Side-chain swaps in a minibinder against a Streptosporangiales ATP-binding protein

The target, an ATP-binding protein from Streptosporangiales or possibly one domain of it, has the sequence: MSPSSVVMLPYAPSSVAVARQCLSSDLQEWGVYETAINDAVLVVSELLSNALRHAHPLPSGQVKVSWRWTDGHVEVAVSDGGATTEPRAGRASLSALGGRGLGIVEYLAERWGVRHEGEMTTVWAVVTALNAVGGGRMPVPEPAGRERV

The starting binder has 92 residues: NKIRREYIKEFYRFYLQFKYKLMDILQEEGIKKAIKYVKKYLIQLPPFNPYLLKKVKDDSDDEELIEELEELFEEEYEEAEEVLEELEEEEQ

Co-folded model of the target and the binder:
């Protein structure tokens, strides 16, 4: 089975840093190379920040963040209660940083998409962990084969 | 085109690293530290640090890529200046 995690977080800007820390810690433990971890962390931060700005929380009042490591790919996903018609007010002094949207994700991720499951909306992205820059200097570790459970 | 995509991808890594580091500093260390960080970041961008663009110009004949990166860095510089002004107004 491919390793994966799910966290339920408060619907607040501070949750972006928590998601980064949890994702980074899991990917390190799963043997993912540092450059792929760094990209995945940036992508999950952008997806979560966008959800907090533009979407309703889940019925629990939380946001769901999940990730999975499979054969050289990190999938990250953010699930919320669906897009709002009124953008949530943010800190005015950082308003200039919010304008680039999911266009950045298209450059950092191999692919991304949206799925709907009832009132839950999930935005997901796949980051390739194979890094050809430097001639394989940063190879993607494979999970060990036979494992003690 | 793959080379073009990789340079633009490096720009966006650089931008997002700034964005989320700034948000962390503002949340955990306060507005004075955030202002100092933005000022240091501005010095690293092409008007004051041309090395980032010079390296691309030395390595590539793709003038459209060079122009696109120049525009991206100019937009980033202007955006960071706006953030600095907003933070300085909030500090007052």
């Amino acid at each position: 089975m491919s390793p994966s995690s799910v966290v339920m977080l408060p619907y607040a800007p501070s949750s972006v840093a928590v998601a980064r820390q949890c994702l980074s810690s899991d990917l390190q433990e799963w043997g993912v190379y540092e450059t792929a971890i760094n990209d995945a962390v940036l992508v999950v931060s952008e997806l979560l920040s966008n959800a907090l700005r533009h979407a309703h929380p889940l019925p629990s009042g939380q946001v769901k963040v999940s990730w999975r490591w499979t054969d050289g790919h990190v999938e990250v996903a953010v699930s919320d209660g669906g897009a709002t018609t009124e953008p949530r007010a943010g800190r005015a002094s950082l308003s200039a940083l919010g304008g680039r949207g999911l266009g950045i994700v298209e450059y950092l991720a191999e692919r991304w998409g949206v799925r709907h499951e009832g009132e839950m909306t999930t935005v997901w992205a796949v980051v390739t962990a194979l890094n050809a820059v430097g001639g394989g200097r940063m190879p993607v570790p494979e999970p060990a084969g036979r494992e003690r459970v | 085109n793959k080379i073009r995509r990789e340079y633009i991808k490096e720009f966006y890594r650089f931008y997002l690293q700034f964005k989320y580091k700034l948000m962390d500093i503002l949340q955990e260390e306060g507005i004075k530290k955030a202002i100092k960080y933005v000022k240091k970041y501005l010095i690293q961008l092409p008007p004051f640090n041309p090395y980032l663009l010079k390296k691309v110009k030395d390595d590539s004949d793709d003038e459209e890529l060079i122009e696109e990166l120049e525009e991206l860095f100019e937009e980033e510089y202007e955006e960071a200046e706006e953030v600095l002004e907003e933070l300085e107004e909030e500090e007052q």

The site is largely helical. The binder's first helix lies across target residues Leu42, Glu46, Leu97, Ile104 and Tyr107, while its fourth follows the target from Arg91 to Arg100. All structures and binding changes here are computed, not measured. Each candidate is built from, and compared with, the current lead, initially the starting design.

The first candidate has methionine in place of Ile8 and leucine in place of Tyr15, both in the first helix. Ile8 rests on target Tyr107; Tyr15 lies against target Arg100 and Ile104 and hydrogen-bonds to the Leu97 backbone. The variant's predicted grip is looser than before. Met8 keeps its partner, but Leu15 reaches only target Gly98, so losing the ring and hydroxyl may be the cost.

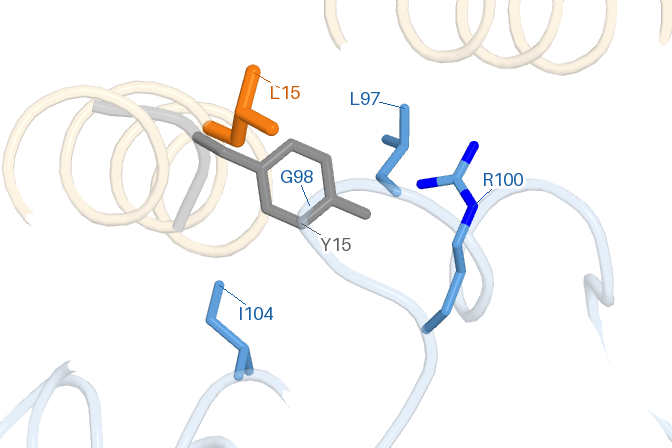
Leucine in place of Tyr15 near target Leu97, Gly98, Arg100 and Ile104, with the old side chain gray, the new one orange and the target's residues blue. These views use one predicted model apiece and draw its polar contacts as dashes; a bond that most other predictions lack is treated as absent in the text.

Next come arginine in place of Lys9, which touches target Leu108, and asparagine in place of Arg13, which contacts target Leu42 and forms a salt bridge with Asp39. If tested, this candidate is expected to fall far behind the current lead. No reliable binding arrangement emerges. Short, neutral asparagine cannot make the salt bridge, a plausible cause, though neither swap is isolated.

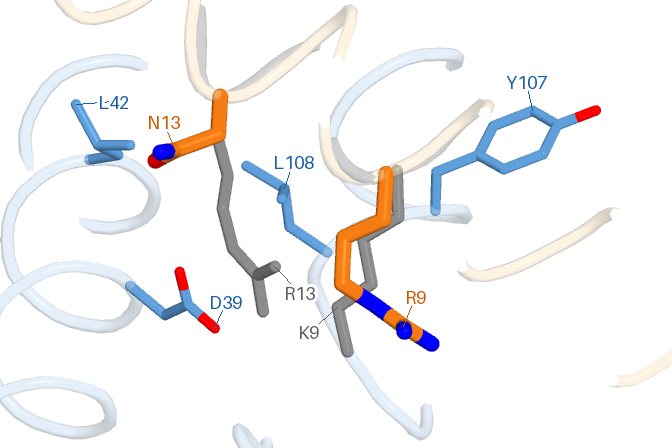
Arg9 and Asn13, overlaid on the earlier design's pose, near target Asp39, Leu42, Tyr107 and Leu108.

The third candidate has asparagine in place of Gln17, tyrosine in place of Leu26 and proline in place of Ile31. Gln17 meets target Leu42, Leu26 meets target Arg91 and Leu94, and Ile31, in the second helix, has no regular partner. Modelled against the target, this form performs on a par with the current lead. Asn17 retains its contact and Pro31 makes none. Tyr26 keeps target Leu94 and hydrogen-bonds to Ser93, perhaps offsetting the loss of binder Glu90's salt bridge to target Arg91.

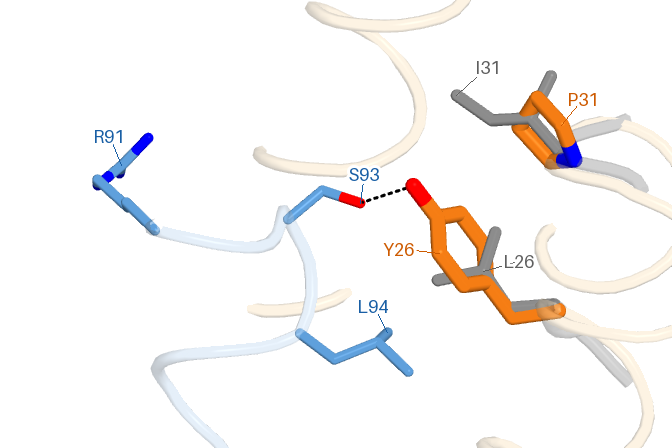
The Tyr26 and Pro31 swaps, with target Arg91, Ser93 and Leu94.

Now methionine goes in place of both Leu16, which sits against target Leu42 and Ile104, and Leu22, which grazes target Leu94 and Leu97. Binding is predicted to be far weaker than that of the current lead. Met16 additionally reaches target Glu46, Met22 has no lasting contact, and the binder shifts. The longer side chain at 16 may crowd the interface.

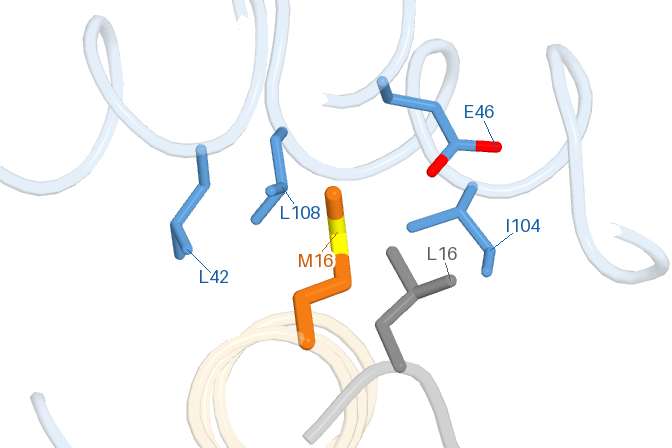
Methionine in place of Leu16, near target Leu42, Glu46, Ile104 and Leu108.

Methionine in place of Ile8 and leucine in place of Tyr15 return, with aspartate in place of Glu79, a fourth-helix residue that touches target Ala96 and pairs with Arg100. Carrying these swaps, the binder forms a weaker predicted interaction than the current lead. Asp79 keeps the salt bridge but loses target Ala96, Leu15 again reaches only target Gly98, and the binder moves. Shortening the acid evidently does not rescue the other two swaps.

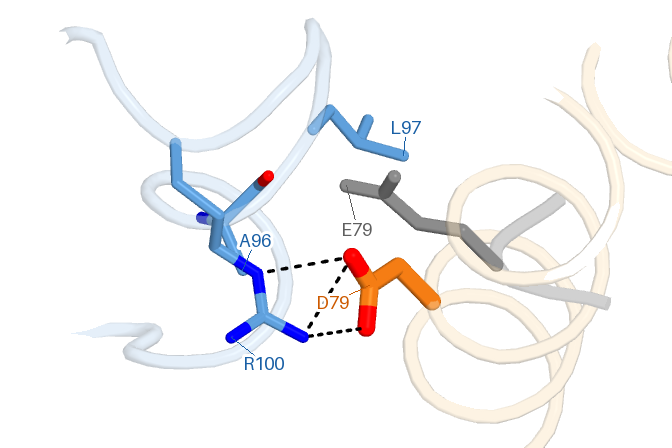
Aspartate in place of Glu79, near target Ala96, Leu97 and Arg100.

Aspartate in place of Glu79 is next combined with lysine in place of Glu6 and histidine in place of the binder's loop residue Leu45; neither of those two contacts the target consistently. The computed grip is no tighter or looser than before. Lys6 and His45 stay clear, and Asp79 still pairs with target Arg100, although binder Glu76 no longer does. Either acid length seems adequate at 79.

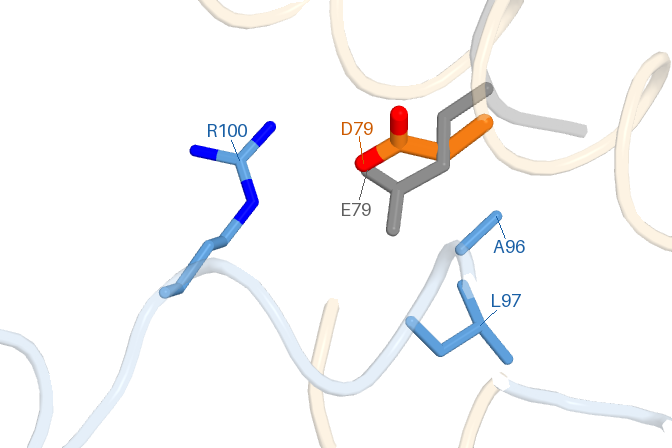
The Asp79 swap beside target Ala96, Leu97 and Arg100.

Another candidate has arginine in place of Lys9, glutamate in place of Tyr12 and glutamine in place of Leu26. The original residues touch target Leu108, Ile104 and Tyr107, and Arg91 and Leu94, respectively. It is predicted to come out far behind the current lead. Arg9 adds a hydrogen bond to the target's Tyr107 backbone, while Gln26 only brushes the surface. Glu12 keeps the tyrosine's neighbors, but placing a charge against these largely nonpolar groups is probably costly.

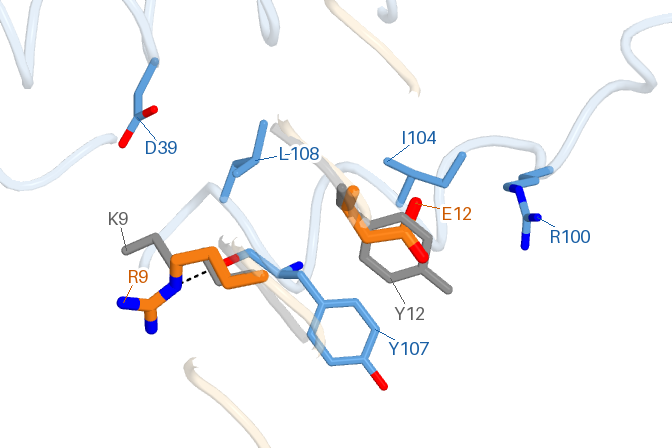
Glu12 and Arg9 near target Asp39, Ile104, Tyr107 and Leu108.

Consider glutamate in place of Arg13, the partner of target Asp39, with methionine in place of Leu72, which skims target Arg100. This form is expected to perform far worse than the current lead. The complex cannot be modelled with confidence. Charge reversal likely turns attraction to Asp39 into repulsion, consistent with the asparagine result at 13.

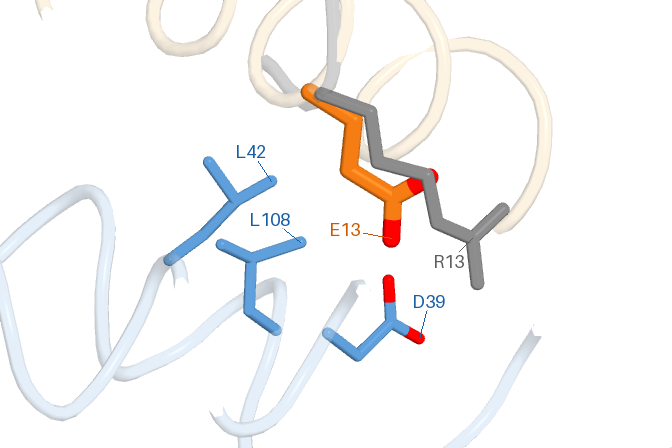
Glutamate in place of Arg13, overlaid on the earlier design's pose, near target Asp39, Leu42 and Leu108.

The next candidate puts tryptophan in place of Tyr15, beside target Leu97, Arg100 and Ile104, and asparagine in place of Glu90, which pairs with target Arg91 and hydrogen-bonds to Ser93. Its predicted binding is weaker than the current lead's. The binder shifts, Trp15 makes only glancing contacts, and Asn90 loses both partners. A poorly fitting ring, the missing charge or both could be responsible.

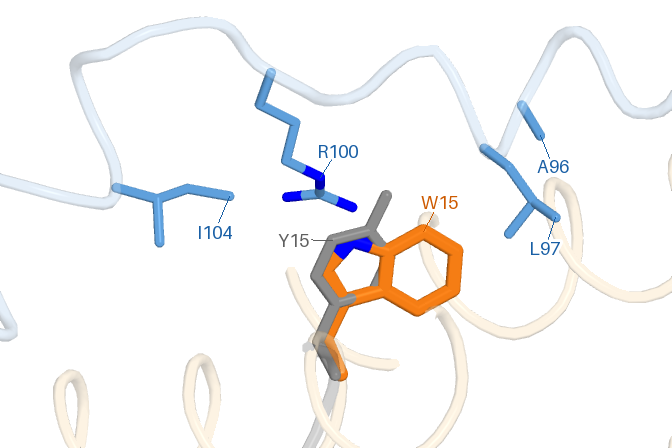
Tryptophan in place of Tyr15, near target Ala96, Leu97, Arg100 and Ile104.

Glutamate now goes in place of Tyr12, Gln17 and Asp24, which respectively cover target Ile104 and Tyr107, touch target Leu42 and pair with target Arg20. Carrying these, the binder is predicted to interact far more weakly than the current lead. No dependable pose is found. Glu24 preserves the charge, so suspicion falls on the new acids facing nonpolar surface, especially the recurring Glu12.

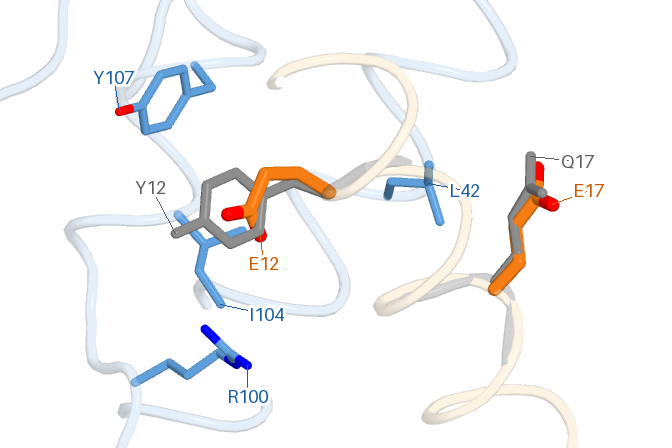
The Glu12 and Glu17 swaps, with target Leu42, Arg100, Ile104 and Tyr107.

The following candidate has lysine in place of Glu6, glycine in place of Leu16 and threonine in place of the loop residue Ser60. Of these, only Leu16 regularly touches the target, at Leu42 and Ile104. The predicted grip is tighter than before, and all three swaps enter the current lead. Gly16 hardly reaches those partners, while binder Tyr12 gains target Gly103 and binder Arg13 trades target Leu42 for Leu108. Lys6 and Thr60 remain off the interface. Removing bulk may let the helix settle better, which fits the methionine result, although glycine is not tested alone.

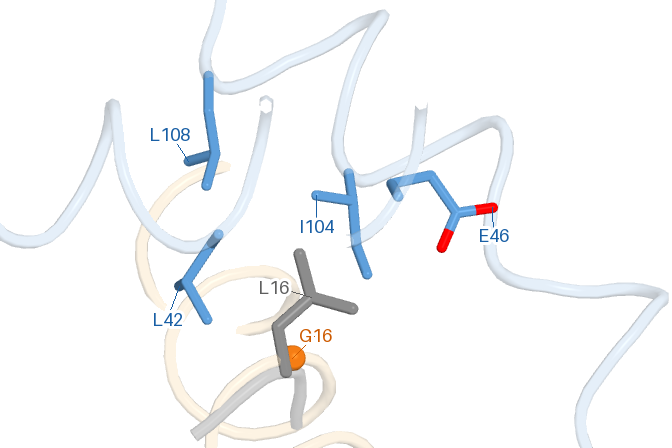
Glycine in place of Leu16, near target Leu42, Glu46, Ile104 and Leu108.

Next are asparagine in place of Gln17, against target Leu42, and leucine in place of Gln27, which now only grazes target Pro13 and Ser14. This candidate is expected to come out ahead, and it becomes the current lead. Asn17 keeps its contact, Leu27 rests on target Pro13, and binder Glu76 pairs with target Arg100. Leucine against proline's nonpolar ring is the likelier source of the gain, since Asn17 earlier appeared in a level candidate.

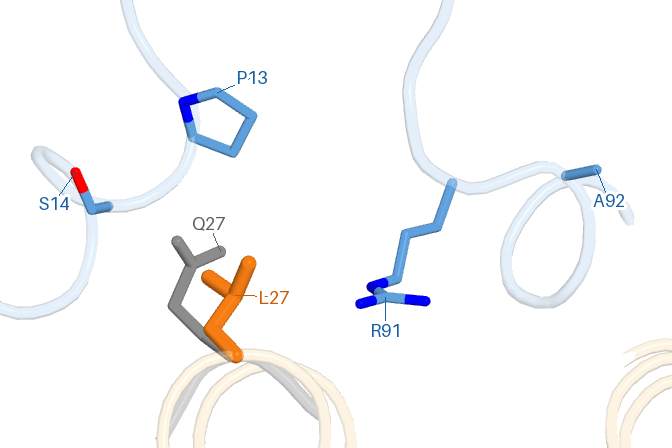
Leucine in place of Gln27, near target Pro13, Ser14, Arg91 and Ala92.

Then come lysine in place of Gly16, leucine in place of Tyr20 and phenylalanine in place of Leu27. Gly16 faces target Leu42 and Ile104, and Leu27 meets target Pro13. Tyr20 nestles among target Val16, Ser45, Glu46 and Ser49, hydrogen-bonding to Glu46 and the Ser45 backbone. This form's predicted performance is far worse than the current lead's. No trustworthy arrangement results. Renewed bulk at 16 and the lost tyrosine hydroxyl are both plausible causes, and Phe27 cannot be judged separately.

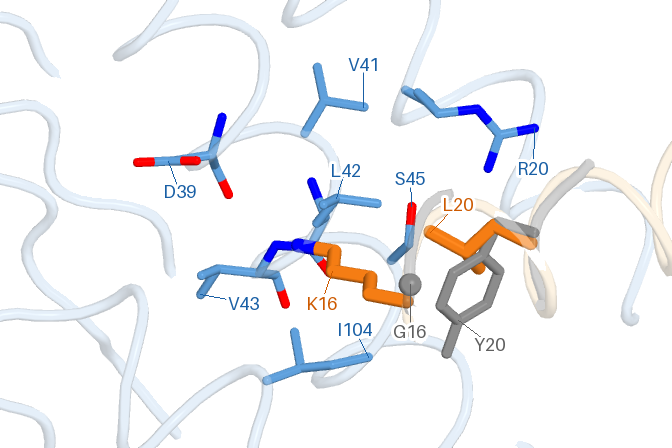
Leu20 and Lys16, overlaid on the earlier design's pose, near target Arg20, Asp39, Leu42, Ser45 and Ile104.

A further candidate has leucine in place of both Tyr15 and Glu76, and aspartate in place of Glu79. All three original residues engage target Arg100, and Tyr15 and Glu79 also hydrogen-bond to the target's Leu97 backbone. Computed binding is on par with that of the current lead. Those hydrogen bonds and the salt bridge from 76 vanish, but Leu15 touches target Arg100, Asp79 still pairs with it, and binder Phe18 gains target Leu97. Such repacking may compensate, so the value of Tyr15 appears to depend on context.

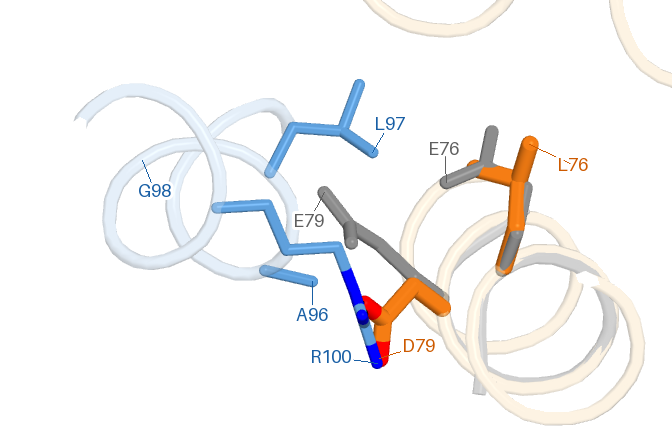
Asp79 and Leu76 near target Ala96, Leu97, Gly98 and Arg100.

Now take phenylalanine in place of Tyr15, beside target Leu97, Arg100 and Ile104, and glutamate in place of Leu87, which leans on target Ser93. Carrying these, the binder forms a weaker predicted interaction than the current lead. Phe15 keeps target Arg100 and Ile104 but lacks the hydroxyl for the Leu97 hydrogen bond, and Glu87 loses touch with the target. Either loss may contribute.

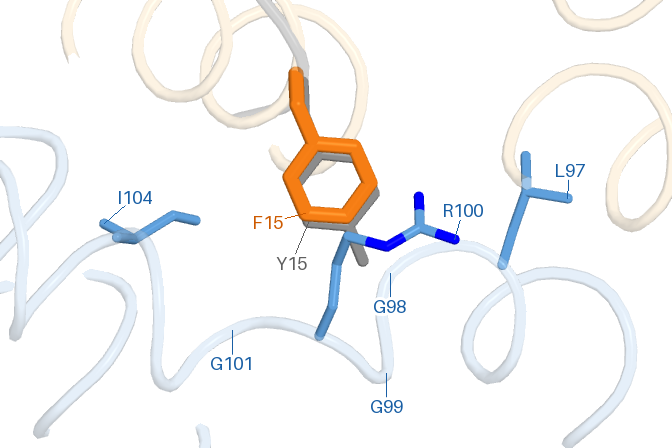
Phenylalanine in place of Tyr15, near target Leu97, Arg100 and Ile104.

Another candidate has glutamate in place of Met23, serine in place of Glu82 and proline in place of Glu86. Met23 lies on target Leu94, Glu82 skims target Ala96, and Glu86 touches target Ser93 and hydrogen-bonds to Ser95. The modelled grip is looser than before. Glu23 only brushes target Ser49, while Ser82 and Pro86 make no stable contact. A nonpolar contact is gone, and proline may also distort the fourth helix.

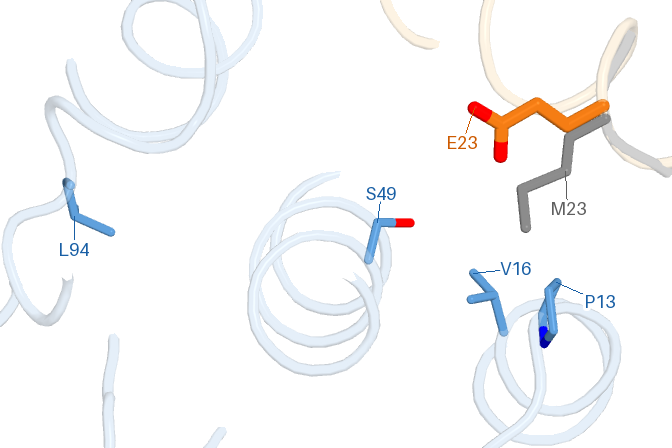
Glutamate in place of Met23, near target Pro13, Val16, Ser49 and Leu94.

The best design overall carries Lys6, Gly16, Asn17, Leu27 and Thr60. It is predicted to bind better than the starting design, through a confidently modelled interface, and its sequence is: NKIRRKYIKEFYRFYGNFKYKLMDILLEEGIKKAIKYVKKYLIQLPPFNPYLLKKVKDDTDDEELIEELEELFEEEYEEAEEVLEELEEEEQ

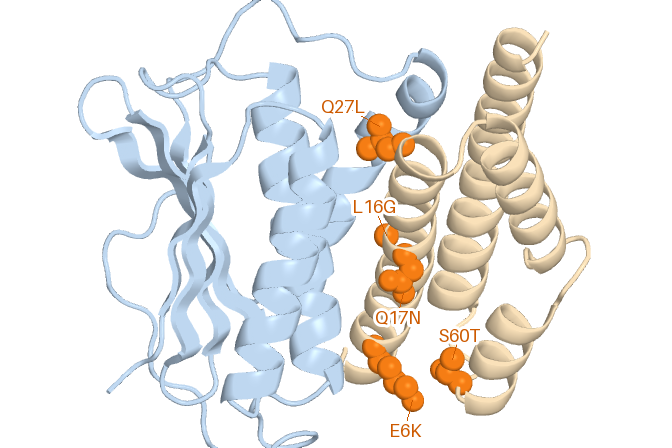
The whole final complex, with the target pale blue, the binder pale orange and side chains that differ from the start as orange spheres.

Because every candidate combines swaps, the lesson at each position is an inference. In the first helix, the predictions favor tyrosine at 12 over target Ile104 and Tyr107, arginine at 13 opposite target Asp39, and tyrosine at 20 beside target Ser45 and Glu46. Tyrosine is also the safest choice at 15, although leucine is tolerated in one setting. They favor minimal bulk at 16 and nonpolar side chains at 23 and 27, facing target Leu94 and Pro13. Binder Lys19 and Asp24, retained in the best design, complement target Glu46 and Arg20.

In the fourth helix, the predictions favor an acid at 79 for target Arg100, and keeping Glu86, Leu87 and Glu90 along the target's Arg91 to Ser95 stretch. They weigh against acids at 12, 13 or 23, long side chains at 16, and proline at 86.